The target was a reactive intermediate/imine deaminase from Paenibacillaceae: MTMEIKYGMDELPFAASSQSDSLLFVSGQGGTDPITGKITADDLEGQTILTLENITIILSQSGLTLEDIVKVNIYLKNRSDYEQFNRIYADIIPRPYPARTLIYCDLNFDLLVEIDVIAKLRK

The starting binder was a nanobody (VHH), numbered sequentially along its chain: QLQLVESGGGLVQAGGSLRLSCTASGSTFVMGWFRQGPGKEREFVASIYWTSGYPYYVDSVKGRFTISRDNAKNTLYLQMNSLKSEDTAVYYCAAFAVDNPTALVHWGKGTRVTVSS

Folding the sequences together gives this model.
């Protein structure tokens, strides 16, 4: 089975992001290349970096950066990845840190991490 | 409109090296190289996230090709070493950018690489 899980934004029953009042809700992202739609890293470090870069891309479409995030939801496949994930996360997410939830669960395809965020829009 | 200009293609003997360049006219989030060999479909070669510099390669080129970028020159590179005849293809620069809401992926016109035995 191929990693072409996204048919295009118009074909899937969800948006990349959705705005309500002053908040932007960003759909769960994985480490997929936005040109090919395929997972491009096999390890946690690569997937985490790429997942956060894909979130950055979506935020930029609303004029936002990672600094505008107020909540992060993290879905990890493997409990053993917790400490490595936190090191990578702390290097990329700017201070002050937003509120965060992290759980372990099965993920689509060969994903090791999925992240969604809520950000505050600027006026 | 974002424009991509490739250069550096040419004829090289097997085992040789070439360096491809691609200059972008504006900001990008991800850039990469694709190639299309004779009678084949276009296939992914390598990509790099612009800000982080995180690279990714198709297995067939790992250890032989190196993707890199120069942020100041807005230029993507592909260093191709230990070239094989099966690397013969037209190489296309690709970029993902959000400056045009109707076209998120942009393509260059390609540069031809021929590897002779």
């Amino acid at each position: 089975m191929t990693m072409e899980i996204k048919y295009g934004m118009d074909e899937l029953p969800f948006a990349a992001s959705s705005q309500s009042d002053s908040l932007l809700f960003v759909s769960g992202q994985g480490g997929t290349d936005p040109i090919t739609g395929k997972i491009t890293a096999d390890d946690l470090e690569g997937q985490t970096i790429l997942t956060l870069e894909n979130i950055t891309i979506i935020l930029s479409q609303s004029g936002l950066t990672l600094e505008d995030i107020v909540k992060v939801n993290i879905y990890l496949k493997n409990r053993s990845d917790y400490e490595q994930f936190n090191r990578i996360y702390a290097d990329i997410i700017p201070r002050p840190y937003p509120a965060r939830t992290l759980i372990y669960c099965d993920l689509n395809f060969d994903l090791l991490v999925e992240i969604d965020v809520i950000a505050k829009l600027r006026k | 409109q974002l424009q991509l200009v490739e250069s550096g293609g040419g004829l090289v003997q097997a085992g040789g090296s070439l360096r491809l360049s691609c200059t972008a006219s504006g900001s990008t989030f991800v850039m990469g190289w694709f190639r299309q060999g004779p009678g084949k479909e276009r296939e992914f070669v390598a990509s790099i996230y612009w800000t982080s510099g995180y690279p990714y390669y198709v297995d067939s080129v790992k250890g032989r090709f190196t993707i890199s970028r120069d942020n100041a020159k807005n230029t993507l590179y592909l260093q191709m070493n230990s070239l094989k005849s099966e690397d013969t293809a037209v190489y296309y620069c690709a970029a993902f950018a959000v400056d045009n809401p109707t076209a998120l992926v942009h393509w260059g016109k390609g540069t031809r690489v021929t590897v002779s035995s």

All structures and binding outcomes described here were computational predictions, and none was measured.

The first design changed binder asparagine 100 to glycine, at a position with no stable target contact. It ranked higher than the starting nanobody and became the reference, the sequence on which later designs were built and judged until one outranked it. Gly100 only grazed target Gln61, but the backbone of binder Pro101 gained a hydrogen bond to that residue, perhaps because glycine let the loop adjust.

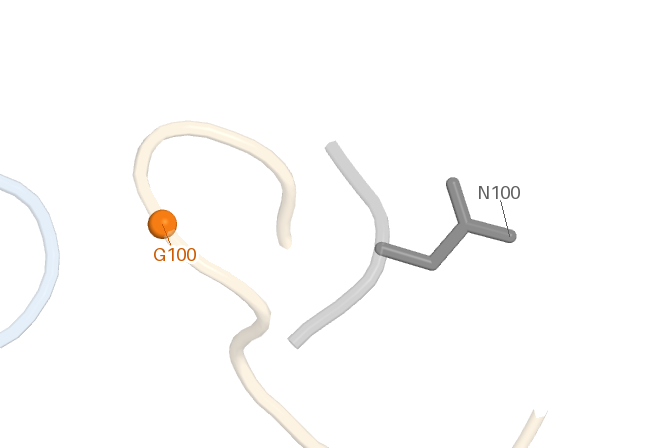
Asparagine 100 (gray) to glycine (orange), with the old binder laid onto the new pose and no target residue (otherwise blue) near enough to draw. Here and below, any dashes link polar atoms that lie close in one sampled model; the text follows the consensus of the predictions, so the two can differ.

Two replacements followed, phenylalanine 96 to isoleucine and glycine 100 to tyrosine. Phe96 had rested against target Pro34, Ile35 and Ile57, while Gly100 had brushed Gln61. This design ranked far lower. Ile96 missed Ile57, Tyr100 found no steady partner, and binder Val98 and Pro101 lost their contacts with target Gln61. Either replacement could have been responsible.

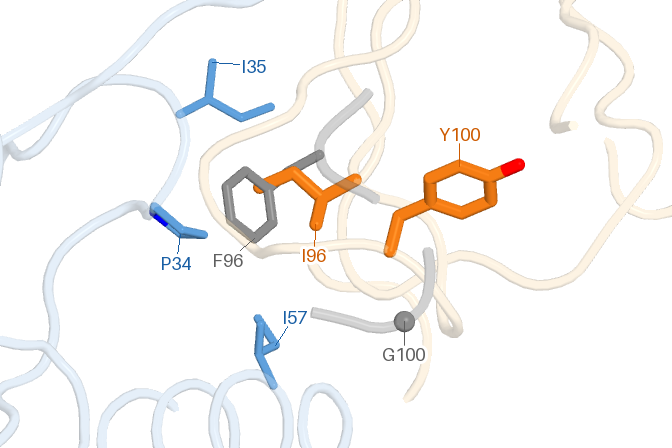
Phenylalanine 96 to isoleucine and glycine 100 to tyrosine, with target Pro34, Ile35 and Ile57.

Changing valine 30 to isoleucine enlarged a side chain lying against target Pro34 and Ile35. The result ranked lower than the reference. Ile30 touched the same residues, so the contacts did not explain the drop.

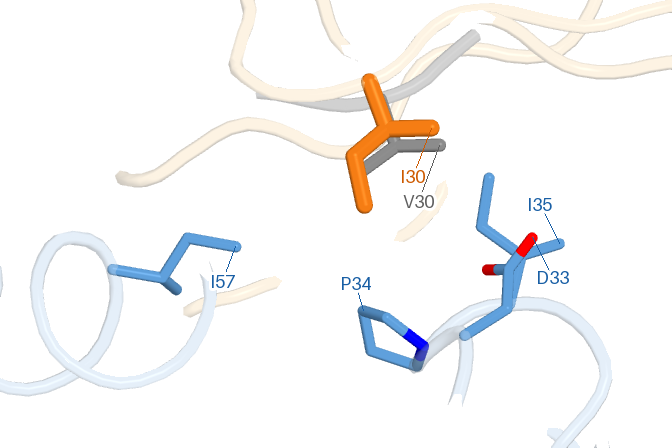
Valine 30 to isoleucine, with target Asp33, Pro34, Ile35 and Ile57.

The next design combined tyrosine 56 to serine with alanine 94 to tryptophan. Tyr56 had leaned on target Thr40, and Ala94 had just reached target Ile35. The pair ranked lower. Ser56 still met Thr40, and Trp94 settled against Ile35 while binder Val30 lost that contact. The bulky indole may have crowded its neighbor, although its effect was not isolated.

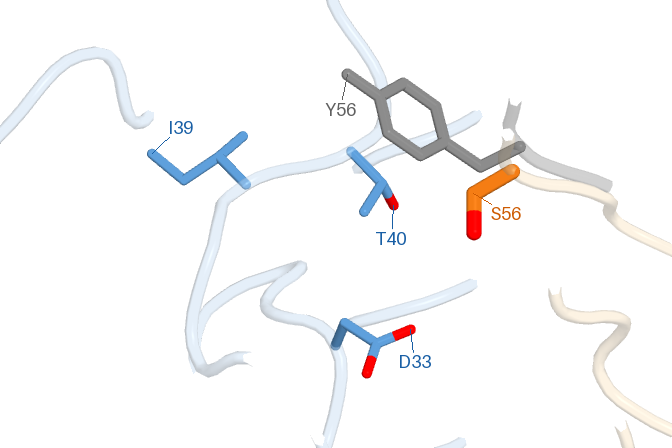
Tyrosine 56 to serine, with target Asp33, Ile39 and Thr40.

Tyrosine 49 to arginine replaced a residue that hydrogen-bonded to target Asn54 and the Thr32 backbone and lay against Pro34, Leu50 and Glu53. Ranking higher, this design became the reference. Arg49 gave up Pro34 but kept the other contacts and added a salt bridge to Glu53. Pairing a positive charge with that carboxylate while preserving both hydrogen bonds probably accounted for the gain.

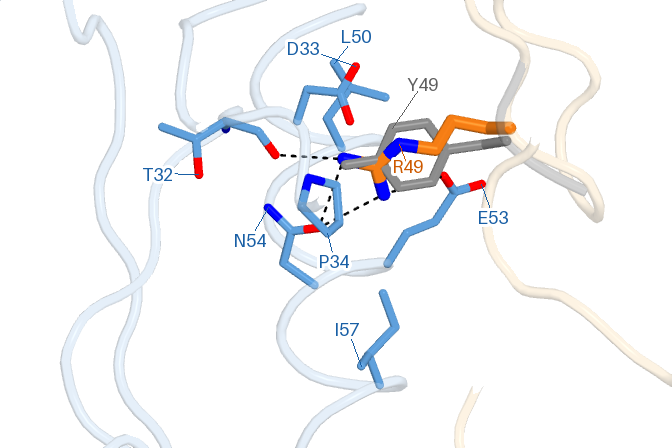
Tyrosine 49 to arginine, with target residues including Thr32, Leu50, Glu53 and Asn54.

Binder Ser52 hydrogen-bonded to target Glu53 through both backbone and side chain. With serine 52 to lysine, the design ranked lower. Lys52 lay against target Ile49 and formed no salt bridge, so the loss of the hydrogen bonds to Glu53 was the likely cause.

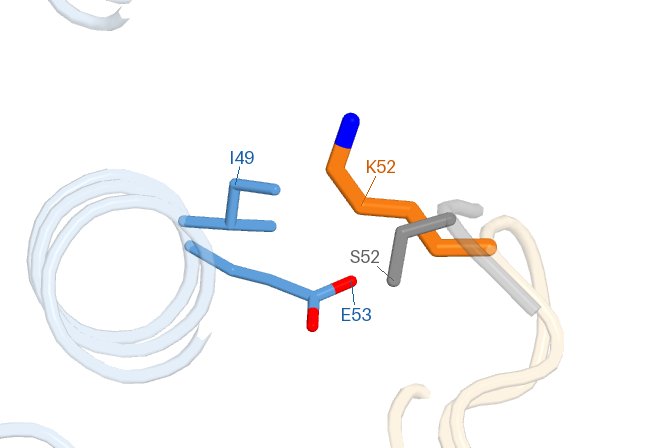
Serine 52 to lysine, with target Ile49 and Glu53.

Serine 52 to isoleucine was then paired with tyrosine 54 to phenylalanine. The serine had bonded to target Glu53, and the tyrosine had covered target Ala41, Gly46 and Leu50. The combination ranked below the reference. Ile52 touched Glu53 without hydrogen bonding, and Phe54 lost Ala41. Binder Arg49 also lost its salt bridge, and Phe96 traded target Ile35 and Ile57 for Ile5. Removing one or both hydroxyls may have unsettled the wider interface.

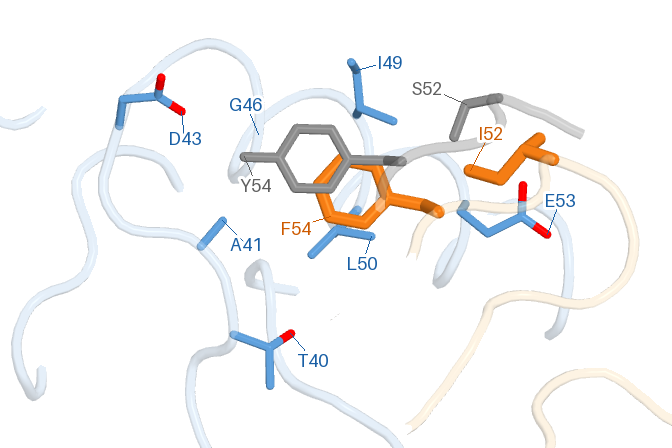
Serine 52 to isoleucine and tyrosine 54 to phenylalanine, with target residues including Ala41, Gly46, Leu50 and Glu53.

Tyrosine 56 to threonine shortened the side chain resting on target Thr40. The ranking was essentially unchanged, and the reference kept its tyrosine. Thr56 maintained the contact and added a hydrogen bond to Thr40, suggesting that an aromatic ring was dispensable here.

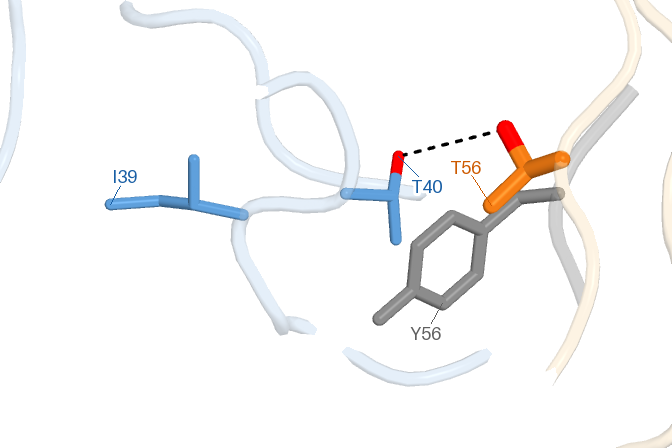
Tyrosine 56 to threonine, with target Ile39 and Thr40.

Another design changed serine 47 to lysine, where the hydroxyl had hydrogen-bonded to target Asp33. It ranked far lower. Lys47 formed a salt bridge with target Glu53 instead, and the nanobody shifted, separating binder Val30, Phe44 and Arg49 from target Pro34, Thr36 and Thr32, respectively. The long side chain apparently could not fit the original arrangement.

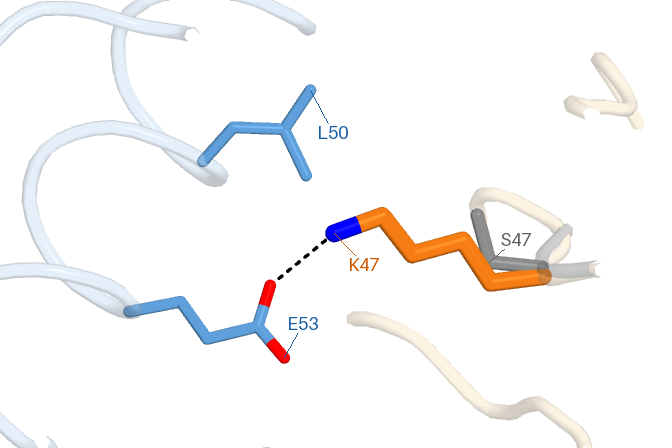
Serine 47 to lysine, with target Leu50 and Glu53 and the old binder laid onto the new pose.

Threonine 51 to leucine and valine 105 to threonine were made together. Thr51 had lightly touched target Glu53, and Val105 had sat against target Ile35. The design ranked higher, and both replacements entered the reference. Leu51 skimmed target Glu53 and Thr56, Thr105 stayed on Ile35, and binder Phe29 gained contact with target Ser60. That contact may have helped, but neither replacement could be credited alone.

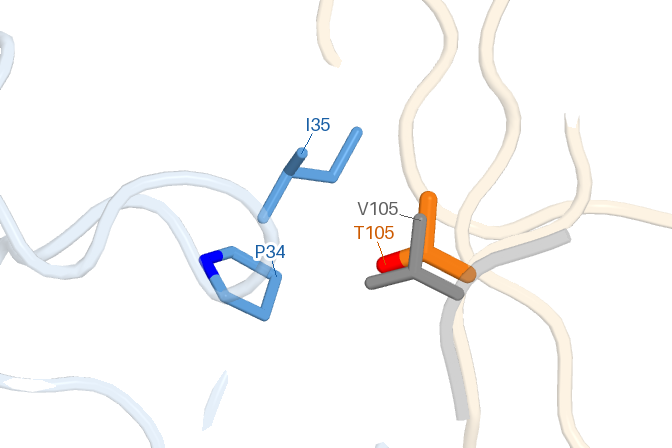
Valine 105 to threonine, with target Pro34 and Ile35.

Tyrosine 54 to aspartate exchanged the ring over target Ala41, Gly46 and Leu50 for a short acid. A far lower ranking followed. Asp54 lay near the similarly charged target Glu53, and the nanobody moved, disrupting contacts made by its Phe29, Arg49 and Ser52. Charge repulsion and lost nonpolar packing probably both contributed.

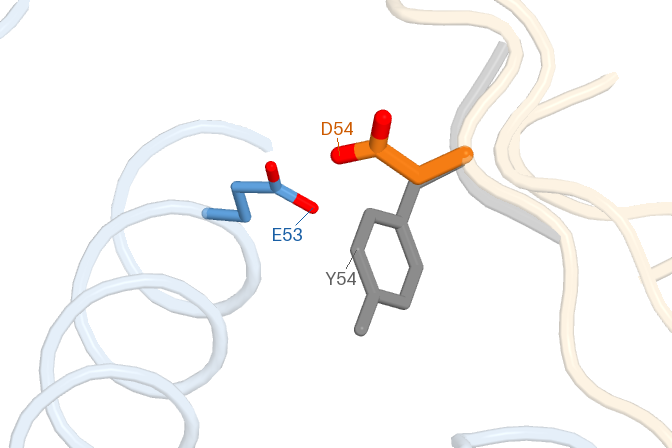
Tyrosine 54 to aspartate, with target Glu53 and the old binder laid onto the new pose.

Threonine 105 to serine removed a methyl group from a residue contacting target Ile35. This design ranked about level with the reference and was not carried forward. Ser105 only grazed target Pro34 and Ile35, but binder Trp107 gained contact with Ile35, possibly compensating.

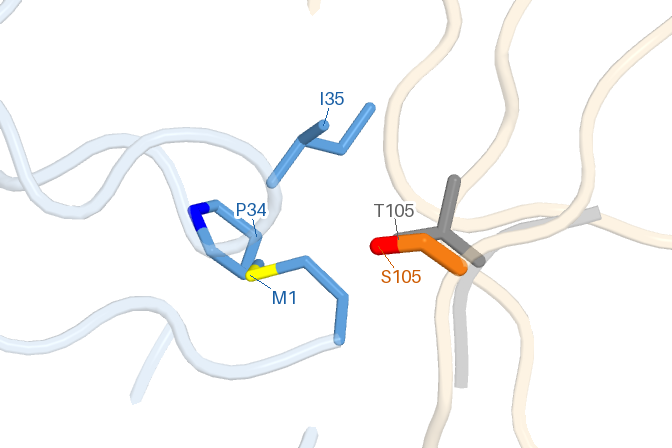
Threonine 105 to serine, with target Met1, Pro34 and Ile35.

Serine 47 to histidine placed a ring at the position hydrogen-bonded to target Asp33. The design ranked lower. His47 kept that bond and added packing against target Asp33 and Thr40, so the contacts offered no clear explanation. Together with the lysine result, this suggested limited room at the site.

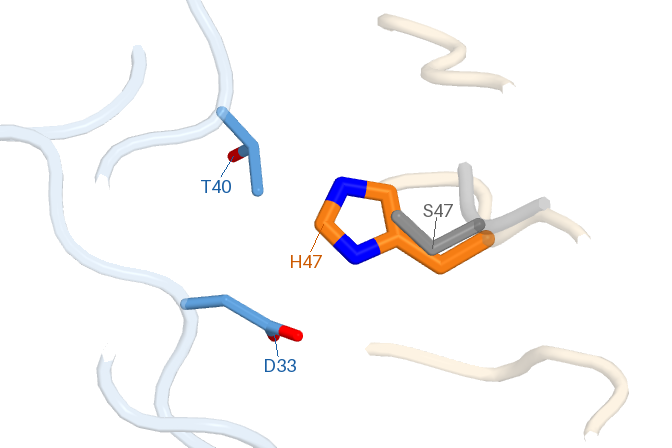
Serine 47 to histidine, with target Asp33 and Thr40.

Next came tyrosine 54 to asparagine with threonine 105 to leucine. Tyr54 had spanned target Ala41, Gly46 and Leu50, and Thr105 had met target Ile35. Together they ranked far lower. Asn54 retained only Leu50, Leu105 touched target Ile5 and Ile35, and binder Phe34 and Phe96 lost target Thr36 and Ile35, respectively. Losing the ring was a plausible cause, as with aspartate, although leucine may have contributed.

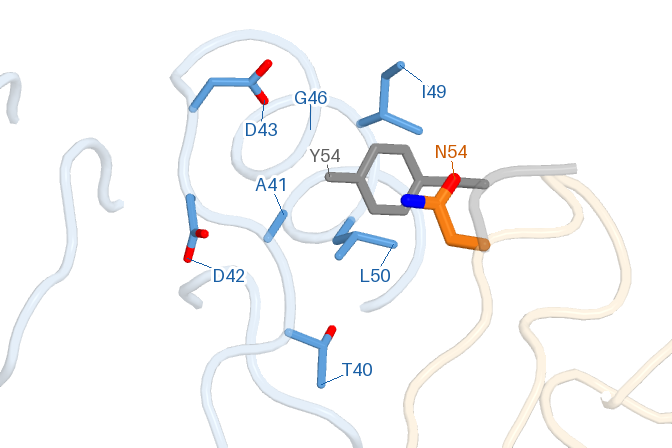
Tyrosine 54 to asparagine, with target residues including Ala41, Gly46 and Leu50.

Threonine 102 to isoleucine was combined with leucine 104 to serine. The threonine had made glancing contact with target Gln61, and the leucine had no lasting partner. The ranking hardly moved, and neither replacement was kept. Ile102 likewise brushed Gln61 and Ser104 remained free, consistent with peripheral roles.

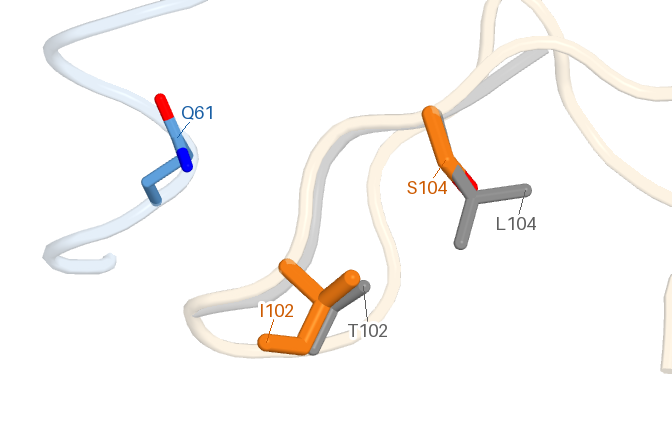
Threonine 102 to isoleucine and leucine 104 to serine, with target Gln61.

Arginine 49 to lysine altered the residue linking the target's Thr32 backbone, Leu50, Glu53 and Asn54. The design ranked far below the reference. Lys49 kept only the Leu50 contact, losing the salt bridge and both hydrogen bonds. Positive charge alone seemed insufficient, probably because a single amine could not reach several partners as the broad guanidinium group had.

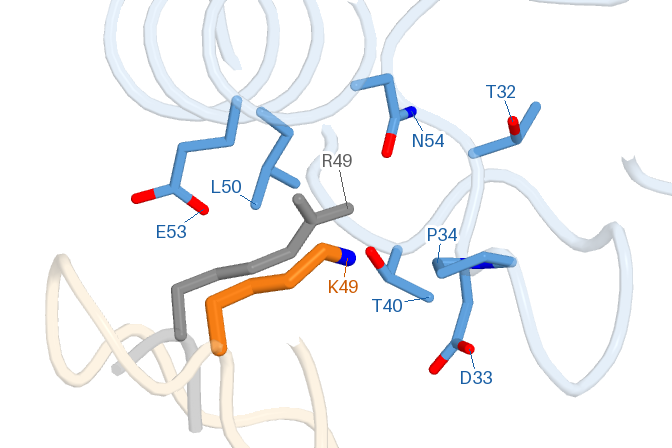
Arginine 49 to lysine, with target residues including Thr32, Leu50, Glu53 and Asn54.

Threonine 105 to lysine introduced a charge where the binder rested on target Ile35. It ranked lower. Lys105 kept that contact and hydrogen-bonded to the Ile35 backbone, but binder Ala103 parted from target Gln61. The longer side chain may have displaced its own loop.

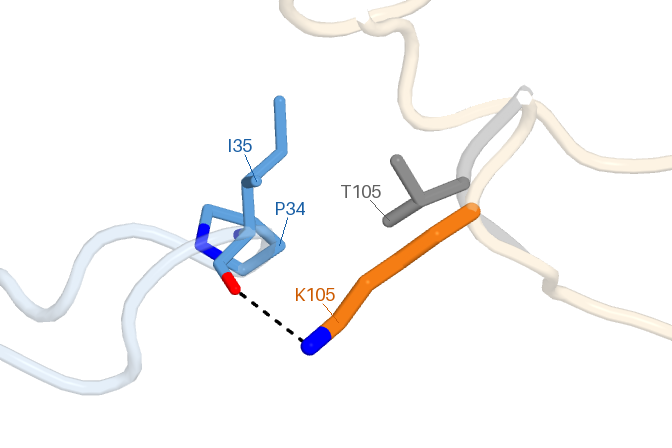
Threonine 105 to lysine, with target Pro34 and Ile35.

With phenylalanine 96 to valine, a small branched side chain replaced the ring against target Pro34, Ile35 and Ile57. The result ranked far lower. Val96 reached only Ile35. Like isoleucine earlier, it appeared too short to span this hydrophobic patch.

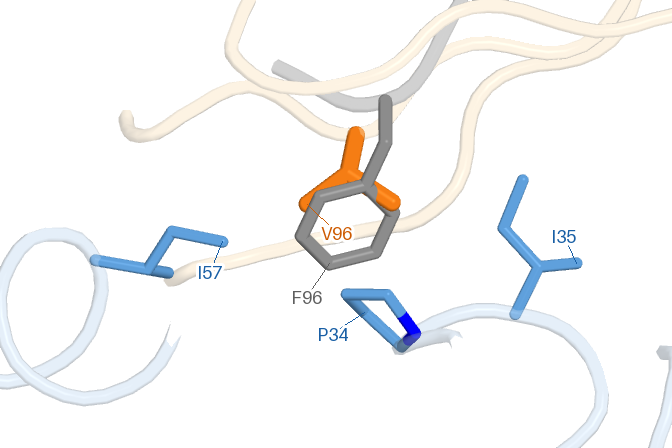
Phenylalanine 96 to valine, with target Pro34, Ile35 and Ile57.

Serine 52 to tyrosine enlarged the residue hydrogen-bonded to target Glu53. This design ranked lower. Tyr52 lay against target Ile49, Glu53 and Ile92, but the hydrogen bonds disappeared and binder Phe29 lost target Ser60. As with lysine and isoleucine here, packing apparently did not make up for serine's polar contacts.

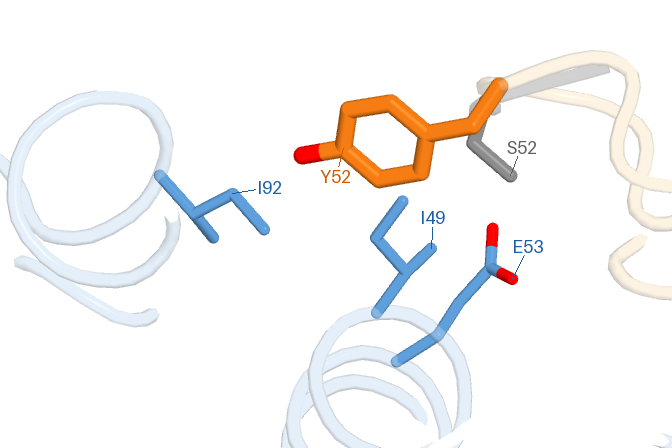
Serine 52 to tyrosine, with target Ile49, Glu53 and Ile92.

The best design overall ranked far higher than the start and had a confidently predicted interface. It carried tyrosine 49 to arginine, threonine 51 to leucine, asparagine 100 to glycine and valine 105 to threonine.

Its sequence was: QLQLVESGGGLVQAGGSLRLSCTASGSTFVMGWFRQGPGKEREFVASIRWLSGYPYYVDSVKGRFTISRDNAKNTLYLQMNSLKSEDTAVYYCAAFAVDGPTALTHWGKGTRVTVSS

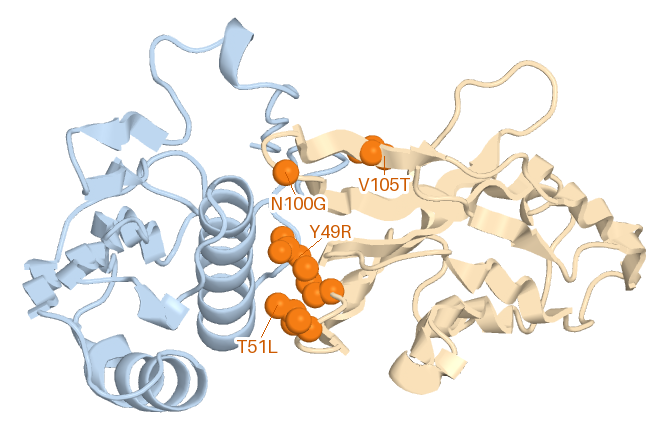
The final complex, with the target pale blue, the binder pale orange and side chains differing from the start as orange spheres.

The predictions favored a binder with a precise polar network flanked by aromatic packing. Arginine was preferred at binder position 49, where it joined the target's Thr32 backbone, Glu53 and Asn54. Small serines at 47 and 52 supplied hydrogen bonds to target Asp33 and Glu53, respectively. Binder Tyr54 covered target Ala41, Gly46 and Leu50, while binder Phe96 spanned Pro34, Ile35 and Ile57, sharing part of that patch with binder Val30. Glycine at 100 suited the loop beside target Gln61.

The models allowed more latitude at binder positions 102 and 104, accepted tyrosine or threonine at 56, and accepted threonine or serine at 105. They disfavored enlarging residues 30, 47 or 52, removing the rings at 54 or 96, and placing an acid near target Glu53. Despite the acidic target residues in this site, lysine ranked lower at every position where it was tried.